Nanobody variants against a phage replisome organizer domain

The target was the phage replisome organizer N-terminal domain-containing protein from Phascolarctobacterium.

Target sequence: MKDEKIHLVLHPDFFKQLKVKKMLRLPYGDKYLVIYIKMMLLAGKNDGYLKYDCKQEEFVEYLSLDLDESTNMVAEVLTFLLTNELAETHGKTAYLNGATYIGDNICSKETENKQ

Starting nanobody, numbered sequentially along the chain: QVQLQESGGGLVQAGGSLRLSCAASGSSGKIYNMGWYRQAPGKEREFVAGITYSGVTEYADSVKGRFTISRDNAKNTVYLQMNSLKPEDTAVYYCAVHQIGVSSSSSSSDLLNEYWGQGTQVTVSS

The predicted pose of the binder on its target:
């Protein structure tokens, strides 16, 4: 299988989003943010989707293992994302809204850059 | 599948206190997020307070310092202690819960499920 490096892009205004500010006001909001970023990095391998070939009741456990985070915290972060429109579900999958990804060749281009 | 029963509402004088309870039954899995919302006559339903399974709390600015949310995970019950009540706190208070990653008898169930109680009236007299 070919590995292609995928890079998550955080816009300079990422922390100005109202829902991100809402997250950071919570007790442990910094940990919520770390888990959110881990989720976006993981989803980059699957076009922004978090998906597992598993029973619905196993989804959060599988995700928590991939993220190396506690099951309770992962469930709580995912619930926050879904209830604040930072993610959406389609059956047993979760899509992370607003995450942007680029490939290796974009990052290495000397003309890049501006914007 | 999850059924919610609120209790503890009633009539109280301004400056008084009430404690609301909401018991969840019929769940086969953890209930990660529980919360309270309220709706005054002629107004939209608004968030009051929320608490996660691990104890992370959130409050609307209008109730911070006066209301305290807590939960008993063994009983799947969430509580709202309301102190220093004002007439503008008069509303029907609703319990809501979210479940994620729970087996369902419906083949069309989404990963996230949301359940609401019937509401309990809180009336604060001046």
């Amino acid at each position: 299988m070919k590995d292609e490096k995928i890079h998550l892009v955080l816009h300079p205004d990422f922390f100005k989003q109202l829902k991100v500010k809402k997250m950071l006001r919570l007790p442990y909001g910094d940990k919520y943010l770390v888990i959110y970023i881990k989720m976006m990095l993981l989803a980059g391998k699957n076009d922004g989707y978090l998906k597992y070939d598993c029973k619905q009741e196993e989804f959060v456990e599988y995700l928590s293992l991939d993220l190396d985070e506690s099951t309770n915290m992962v469930a709580e972060v995912l619930t926050f994302l879904l209830t604040n429109e930072l993610a959406e579900t389609h059956g047993k999958t979760a899509y992370l809204n607003g995450a942007t990804y680029i490939g290796d060749n974009i990052c290495s281009k000397e003309t890049e850059n501006k914007q | 599948q999850v059924q919610l029963q609120e209790s503890g509402g009633g009539l109280v004088q301004a400056g008084g206190s009430l404690r609301l309870s909401c018991a969840a039954s019929g769940s086969s899995g953890k209930i990660y997020n529980m919360g309270w919302y309220r709706q005054a006559p002629g107004k939209e339903r608004e968030f009051v307070a929320g608490i996660t399974y691990s104890g992370v709390t959130e409050y609307a600015d209008s109730v911070k310092g006066r209301f305290t949310i807590s939960r008993d995970n063994a009983k799947n019950t969430v509580y709202l202690q309301m102190n220093s009540l004002k007439p503008e706190d008069t509303a029907v208070y609703y319990c809501a819960v979210h479940q994620i990653g729970v087996s369902s008898s419906s083949s069309s169930s989404d990963l996230l499920n949301e359940y609401w109680g019937q509401g309990t009236q809180v009336t604060v007299s001046s």

All structures and changes in binding described here were computer predictions, not laboratory measurements.

1. The first variant changed the nanobody's threonine 52 to valine and serine 103 to threonine. Thr52, in CDR2, had packed against and hydrogen-bonded to the target's Glu76, while Ser103, in CDR3, only grazed Glu57. The variant ranked worse than the start. Thr103 gained a hydrogen bond to Glu57, but Val52 lost Glu76, as did the backbone of the nanobody's Tyr53. Valine probably gave up threonine's hydroxyl without reaching any useful packing in return.

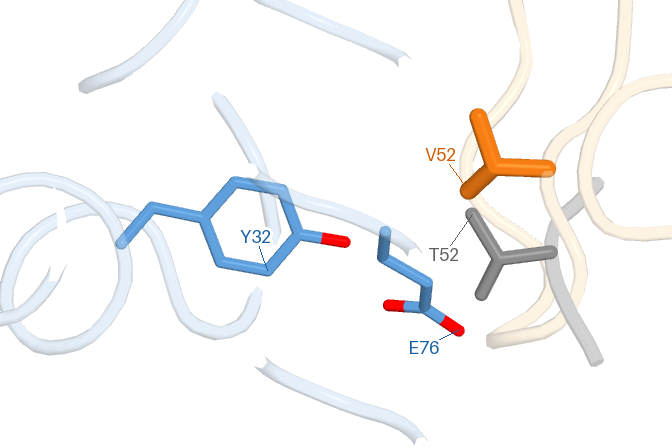
Threonine 52 to valine near target Tyr32 and Glu76, with the old side chain gray, the new one orange and target residues blue. Each close-up shows one of several predicted models, with close polar atoms joined by dashes; only those that persist from model to model count as bonds in the text.

2. Two CDR3 swaps followed, glycine 101 to glutamine and leucine 111 to tyrosine. Gly101 had brushed the target's Gln56 and Glu57, and Leu111 had packed on Phe59 and Thr89, its backbone hydrogen-bonded to that of Gly91. This pair ranked far worse, and no reliable complex was predicted. Either larger side chain may have crowded the loop.

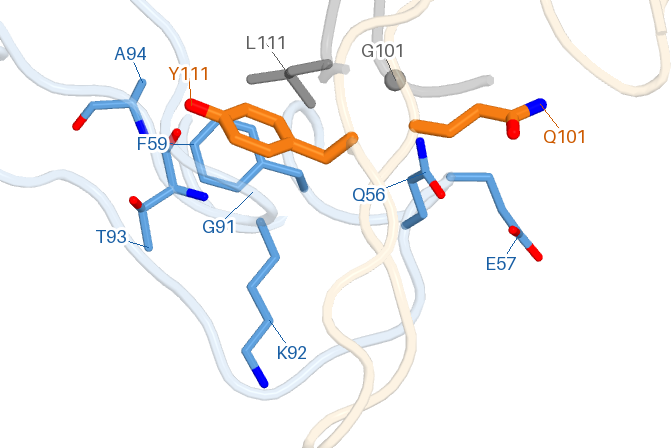
Leucine 111 to tyrosine and glycine 101 to glutamine, with target Gln56, Glu57, Phe59 and Gly91.

3. Next came tyrosine 53 to histidine in CDR2 and serine 109 to tryptophan in CDR3. Tyr53 had rested on the target's Asn72, with a backbone hydrogen bond to Glu76, while Ser109 lay lightly against Gln56 and Gly91. The result ranked far worse and had no dependable binding position. A bulky indole replacing a small serine was a plausible cause, though the histidine could not be cleared.

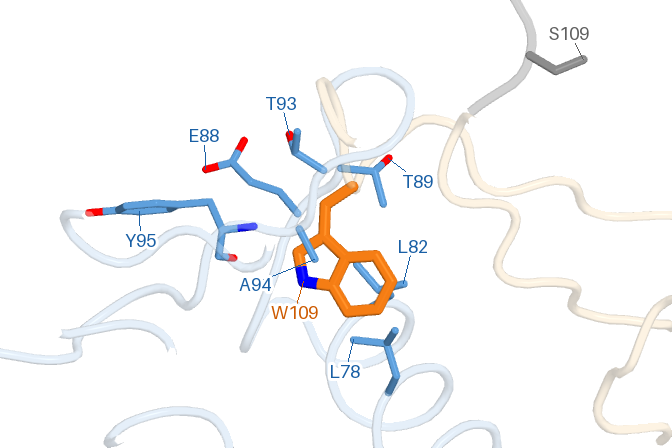
Serine 109 to tryptophan, overlaid on the earlier design's pose, near target Leu78, Leu82, Thr89 and Thr93.

4. Still on the starting design, asparagine 33 to leucine in CDR1 was paired with threonine 52 to methionine. Asn33 had packed on the target's Thr79, and Thr52 had held Glu76. The variant ranked better and became the best design so far. Leu33 now spanned Thr79 and Thr83, while Met52 lay across Glu76 and reached Phe80. Added nonpolar packing along this helical face apparently outweighed the hydrogen bonds to Glu76 lost from position 52 and the Tyr53 backbone.

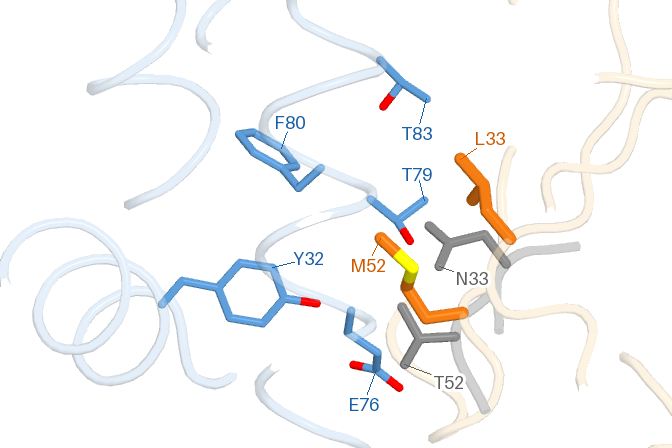
Threonine 52 to methionine and asparagine 33 to leucine, with target Glu76, Thr79, Phe80 and Thr83.

5. On that new background, CDR2 received methionine 52 to threonine and glycine 55 to arginine. Met52 had covered the target's Glu76 and Phe80, whereas Gly55 had no stable contact. This variant ranked far worse, with its placement left uncertain. Threonine had supported a complex in the starting design, so suspicion fell partly on arginine, which may have disturbed a turn that needed glycine.

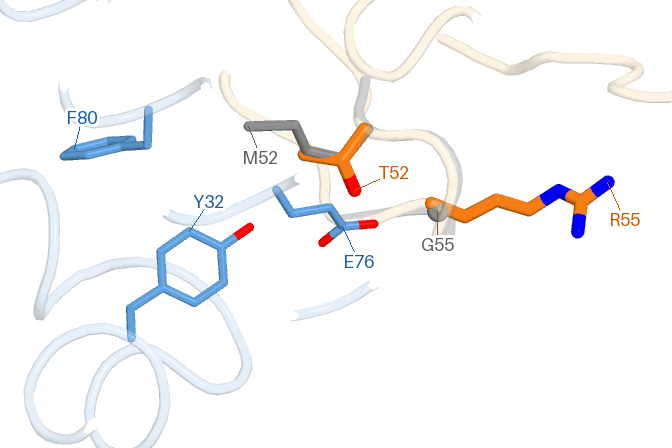
Methionine 52 to threonine and glycine 55 to arginine, overlaid on the earlier design's pose, with target Tyr32, Glu76 and Phe80.

6. Leucine 33 to methionine was combined with leucine 112 to phenylalanine in CDR3. Leu33 had touched the target's Thr79 and Thr83, and Leu112 had packed on Leu82. The ranking hardly moved, and neither swap was kept. Met33 retained both threonines, while Phe112 kept Leu82 and added Thr89. Both sites seemed to tolerate these hydrophobic substitutes without profiting from them.

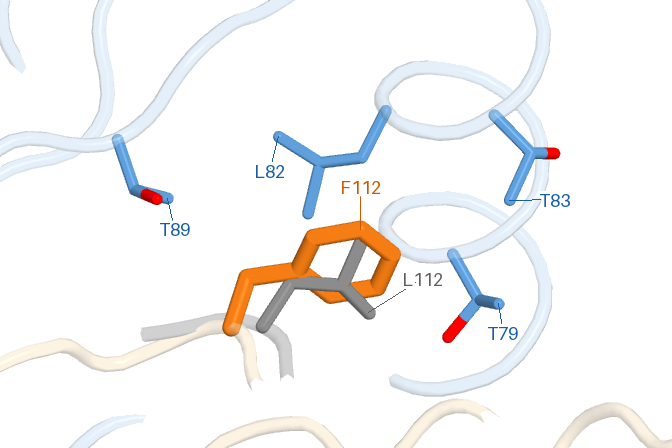
Leucine 112 to phenylalanine, with target Thr79, Leu82, Thr83 and Thr89.

7. Methionine 52 to threonine was tried again, now with serine 109 to aspartate. Met52 had packed on the target's Glu76 and Phe80, and Ser109 had skimmed Gly91 and Lys92. The pair ranked worse. Thr52 touched Glu76 but not Phe80, the nanobody's Leu33 slipped off Thr83, and Asp109 formed no salt bridge with Lys92. Thinner packing on the helix was the likely cost, although the aspartate may have contributed.

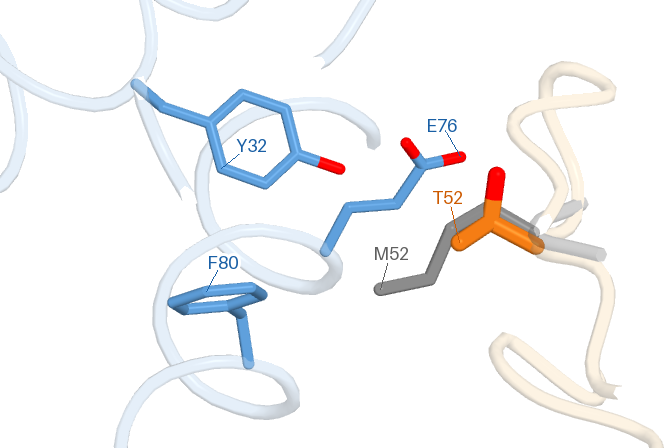
Methionine 52 to threonine, with target Tyr32, Glu76 and Phe80.

8. Adjacent CDR3 residues were changed together, leucine 111 to tyrosine and leucine 112 to arginine. Leu111 had sat on the target's Phe59 and Thr89, and Leu112 on Leu82. The variant ranked far worse than the best design so far and could not be placed with confidence. Tyr111 had now appeared in two such variants, suggesting a poor fit, and a charged arginine was also an unlikely partner for Leu82.

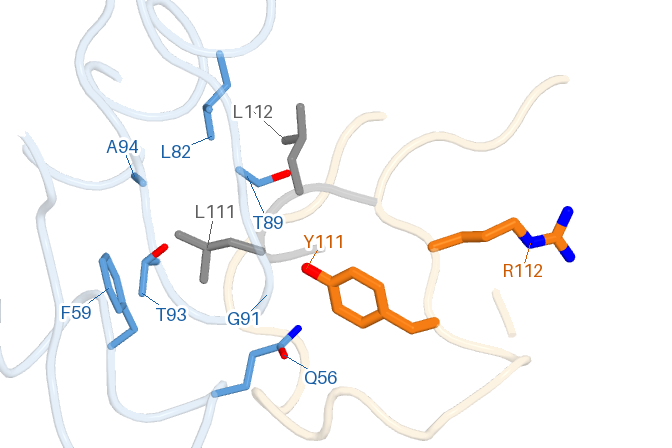
Leucine 111 to tyrosine and leucine 112 to arginine, overlaid on the earlier design's pose, with target Phe59, Leu82, Thr89 and Gly91.

9. The swaps here were serine 54 to alanine in CDR2 and serine 109 to alanine. Ser54 had hydrogen-bonded to the target's Glu76 through both side chain and backbone, while Ser109 made only glancing contacts. Together they ranked worse. Ala54 kept just the backbone bond, and Ala109 stayed at the margin. The missing hydroxyl beside the Glu76 carboxylate offered the simplest explanation, though it was not tested alone.

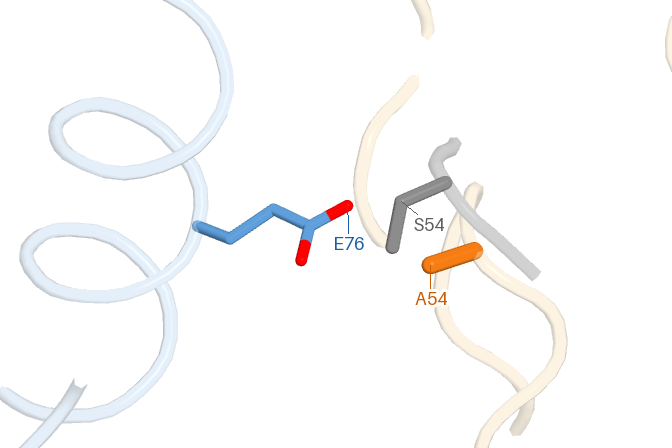
Serine 54 to alanine beside target Glu76.

10. Lysine 30 to proline in CDR1 went in with histidine 98 to tyrosine in CDR3. Lys30 had hydrogen-bonded to the target's Asn72, and His98 had packed on Thr83. This design ranked about the same and was not carried forward. Pro30 made no lasting contact, Tyr98 stayed on Thr83, and the nanobody's Ile100 picked up Leu82. The lysine's bond appeared dispensable, unless small gains masked its loss.

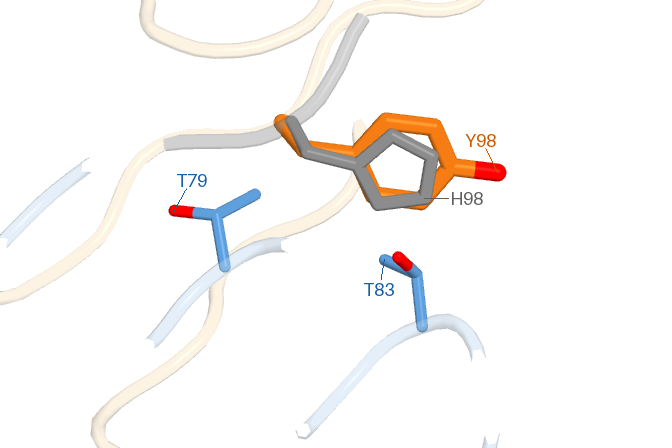
Histidine 98 to tyrosine, with target Thr79 and Thr83.

11. In CDR2, the next variant made valine 56 to isoleucine and glutamate 58 to leucine. Val56 had packed on the target's Leu26, Pro27 and Tyr28, and Glu58 had formed a salt bridge with Lys22. It ranked better, and both swaps joined the best design so far. Ile56 traded the target's Tyr28 for its Tyr32, while Leu58 settled on Leu26 and Phe80. Covering this hydrophobic patch was probably worth more than the salt bridge.

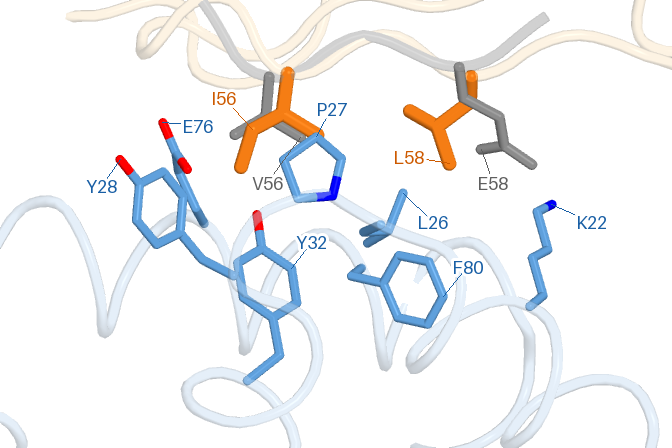
Valine 56 to isoleucine and glutamate 58 to leucine, with target Lys22, Leu26, Pro27, Tyr28, Tyr32 and Phe80.

12. The nanobody's own tyrosine 32 to valine, in CDR1, was then tested with methionine 52 to isoleucine. That tyrosine had packed on the target's Asn72 and Ala75 and hydrogen-bonded to Asn72, while Met52 lay on Glu76 and Phe80. The combination ranked far worse, leaving no trustworthy complex to inspect. Like valine and threonine before it, isoleucine branches close to the backbone and may have lacked methionine's reach. The share due to Val32 was unknown.

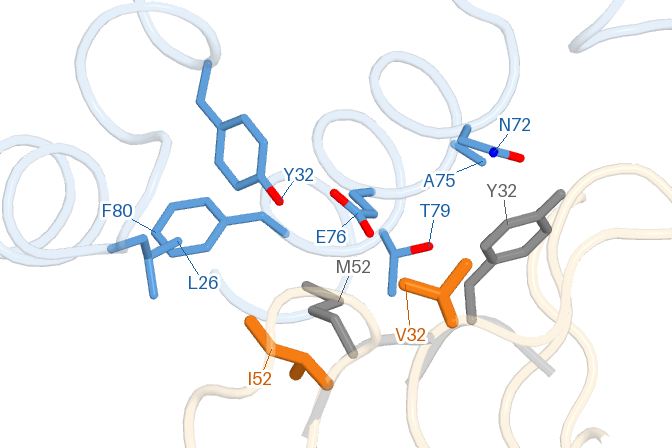
Tyrosine 32 to valine and methionine 52 to isoleucine, with target Asn72, Ala75, Glu76 and Phe80.

13. Another variant combined tyrosine 32 to phenylalanine with glycine 101 to alanine. The tyrosine had engaged the target's Asn72 and Ala75, and Gly101 had barely met Gln56 and Glu57. It ranked far worse. Phe32 kept its packing but lost the hydrogen bond, and Ala101 pressed on Glu57. The nanobody's Val102 lost its backbone bond to Gln56 and Leu58 left Phe80, although new backbone bonds formed elsewhere. These shifts did not fully explain so large a drop, but together with the earlier glutamine variant they suggested that position 101 needed glycine.

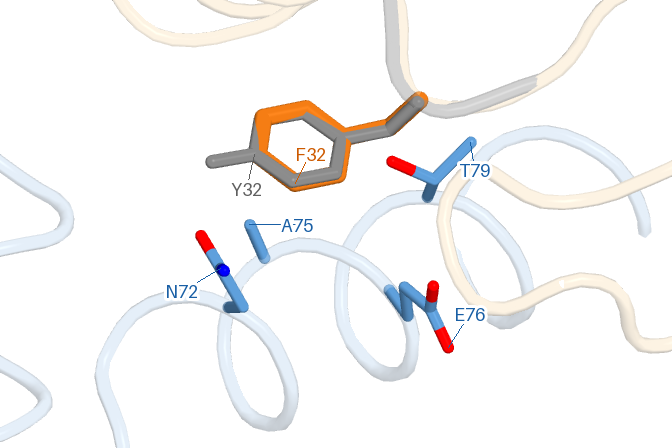
Tyrosine 32 to phenylalanine, with target Asn72, Ala75, Glu76 and Thr79.

14. Tyrosine 32 to asparagine was paired with aspartate 110 to asparagine in CDR3. The tyrosine had bonded to the target's Asn72, while Asp110 had packed on Thr89 and made a backbone hydrogen bond to Gln56. This variant ranked better and took over as the best design so far. Asn32 moved to Thr79, Asn110 kept Gln56 and hydrogen-bonded to Thr89, and the nanobody's Ser109 gained a bond to Gln56. A neutral amide may have suited this polar edge better than a carboxylate, though the two swaps were not separated. Evidently the tyrosine's bond to Asn72 was not essential.

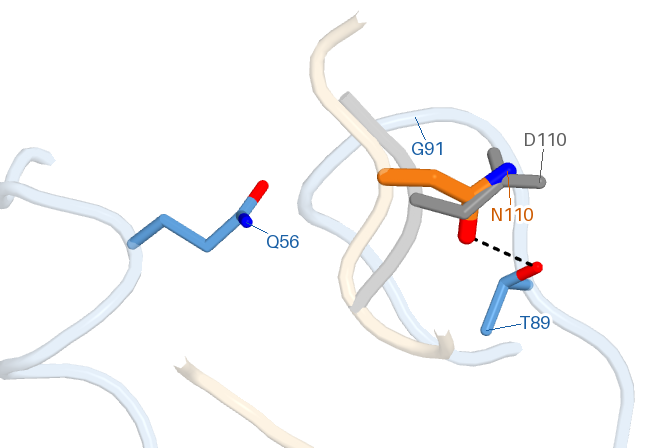
Aspartate 110 to asparagine, with target Gln56, Thr89 and Gly91.

15. The nanobody then received leucine 111 to proline and leucine 112 to isoleucine. Leu111 had packed on the target's Phe59, Thr89 and Lys92 and paired its backbone with Gly91, while Leu112 lay on Leu82. The variant ranked far worse, with no convincing pose. Proline restricts the backbone and lacks an amide hydrogen, so it may have broken the pairing with Gly91. Isoleucine's part could not be judged.

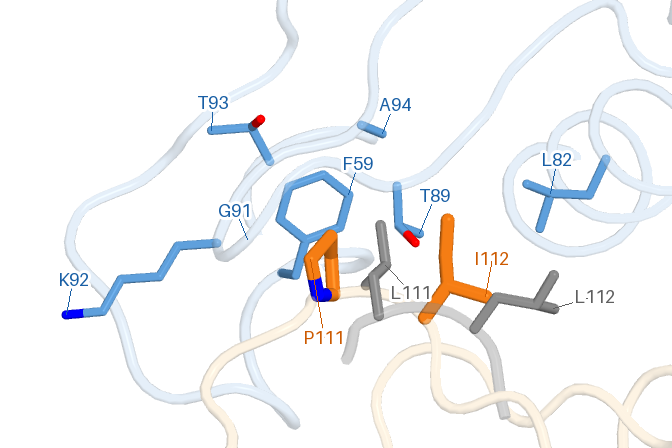
Leucine 111 to proline and leucine 112 to isoleucine, with target Phe59, Leu82, Thr89, Gly91 and Lys92.

The best design overall was variant 14, which carried Asn32, Leu33, Met52, Ile56, Leu58 and Asn110. It ranked far better than the start, and its interface was predicted with confidence.

Final sequence: QVQLQESGGGLVQAGGSLRLSCAASGSSGKINLMGWYRQAPGKEREFVAGIMYSGITLYADSVKGRFTISRDNAKNTVYLQMNSLKPEDTAVYYCAVHQIGVSSSSSSSNLLNEYWGQGTQVTVSS

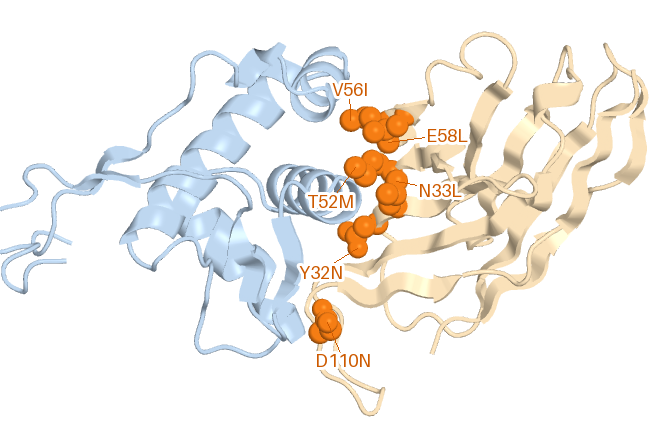
The whole final complex, with the target pale blue, the nanobody pale orange and the side chains that differ from the start as orange spheres.

The predictions favored broad nonpolar cover of the target's helical face and the patch beside it. That meant leucine or methionine at nanobody position 33 against Thr79 and Thr83, methionine at 52 reaching Phe80, and Ile56 and Leu58 over Pro27, Tyr32, Leu26 and Phe80 of the target. In CDR3, Ile100 covered the target's Leu78, Thr79 and Leu82, leucine or phenylalanine at 112 met Leu82, and Leu111 packed on Phe59 while pairing with Gly91. Small, neutral polar residues were favored around this core: the nanobody's Ser54 for Glu76, Asn32 beside Thr79, and Ser109 and Asn110 for Gln56 and Thr89.

Because every swap came in a pair, the cautions were inferences too. The predictions argued against branching near the backbone at nanobody position 52, replacing Gly55, Gly101, Ser54 or Ser109, and putting tyrosine or proline at 111 or arginine at 112.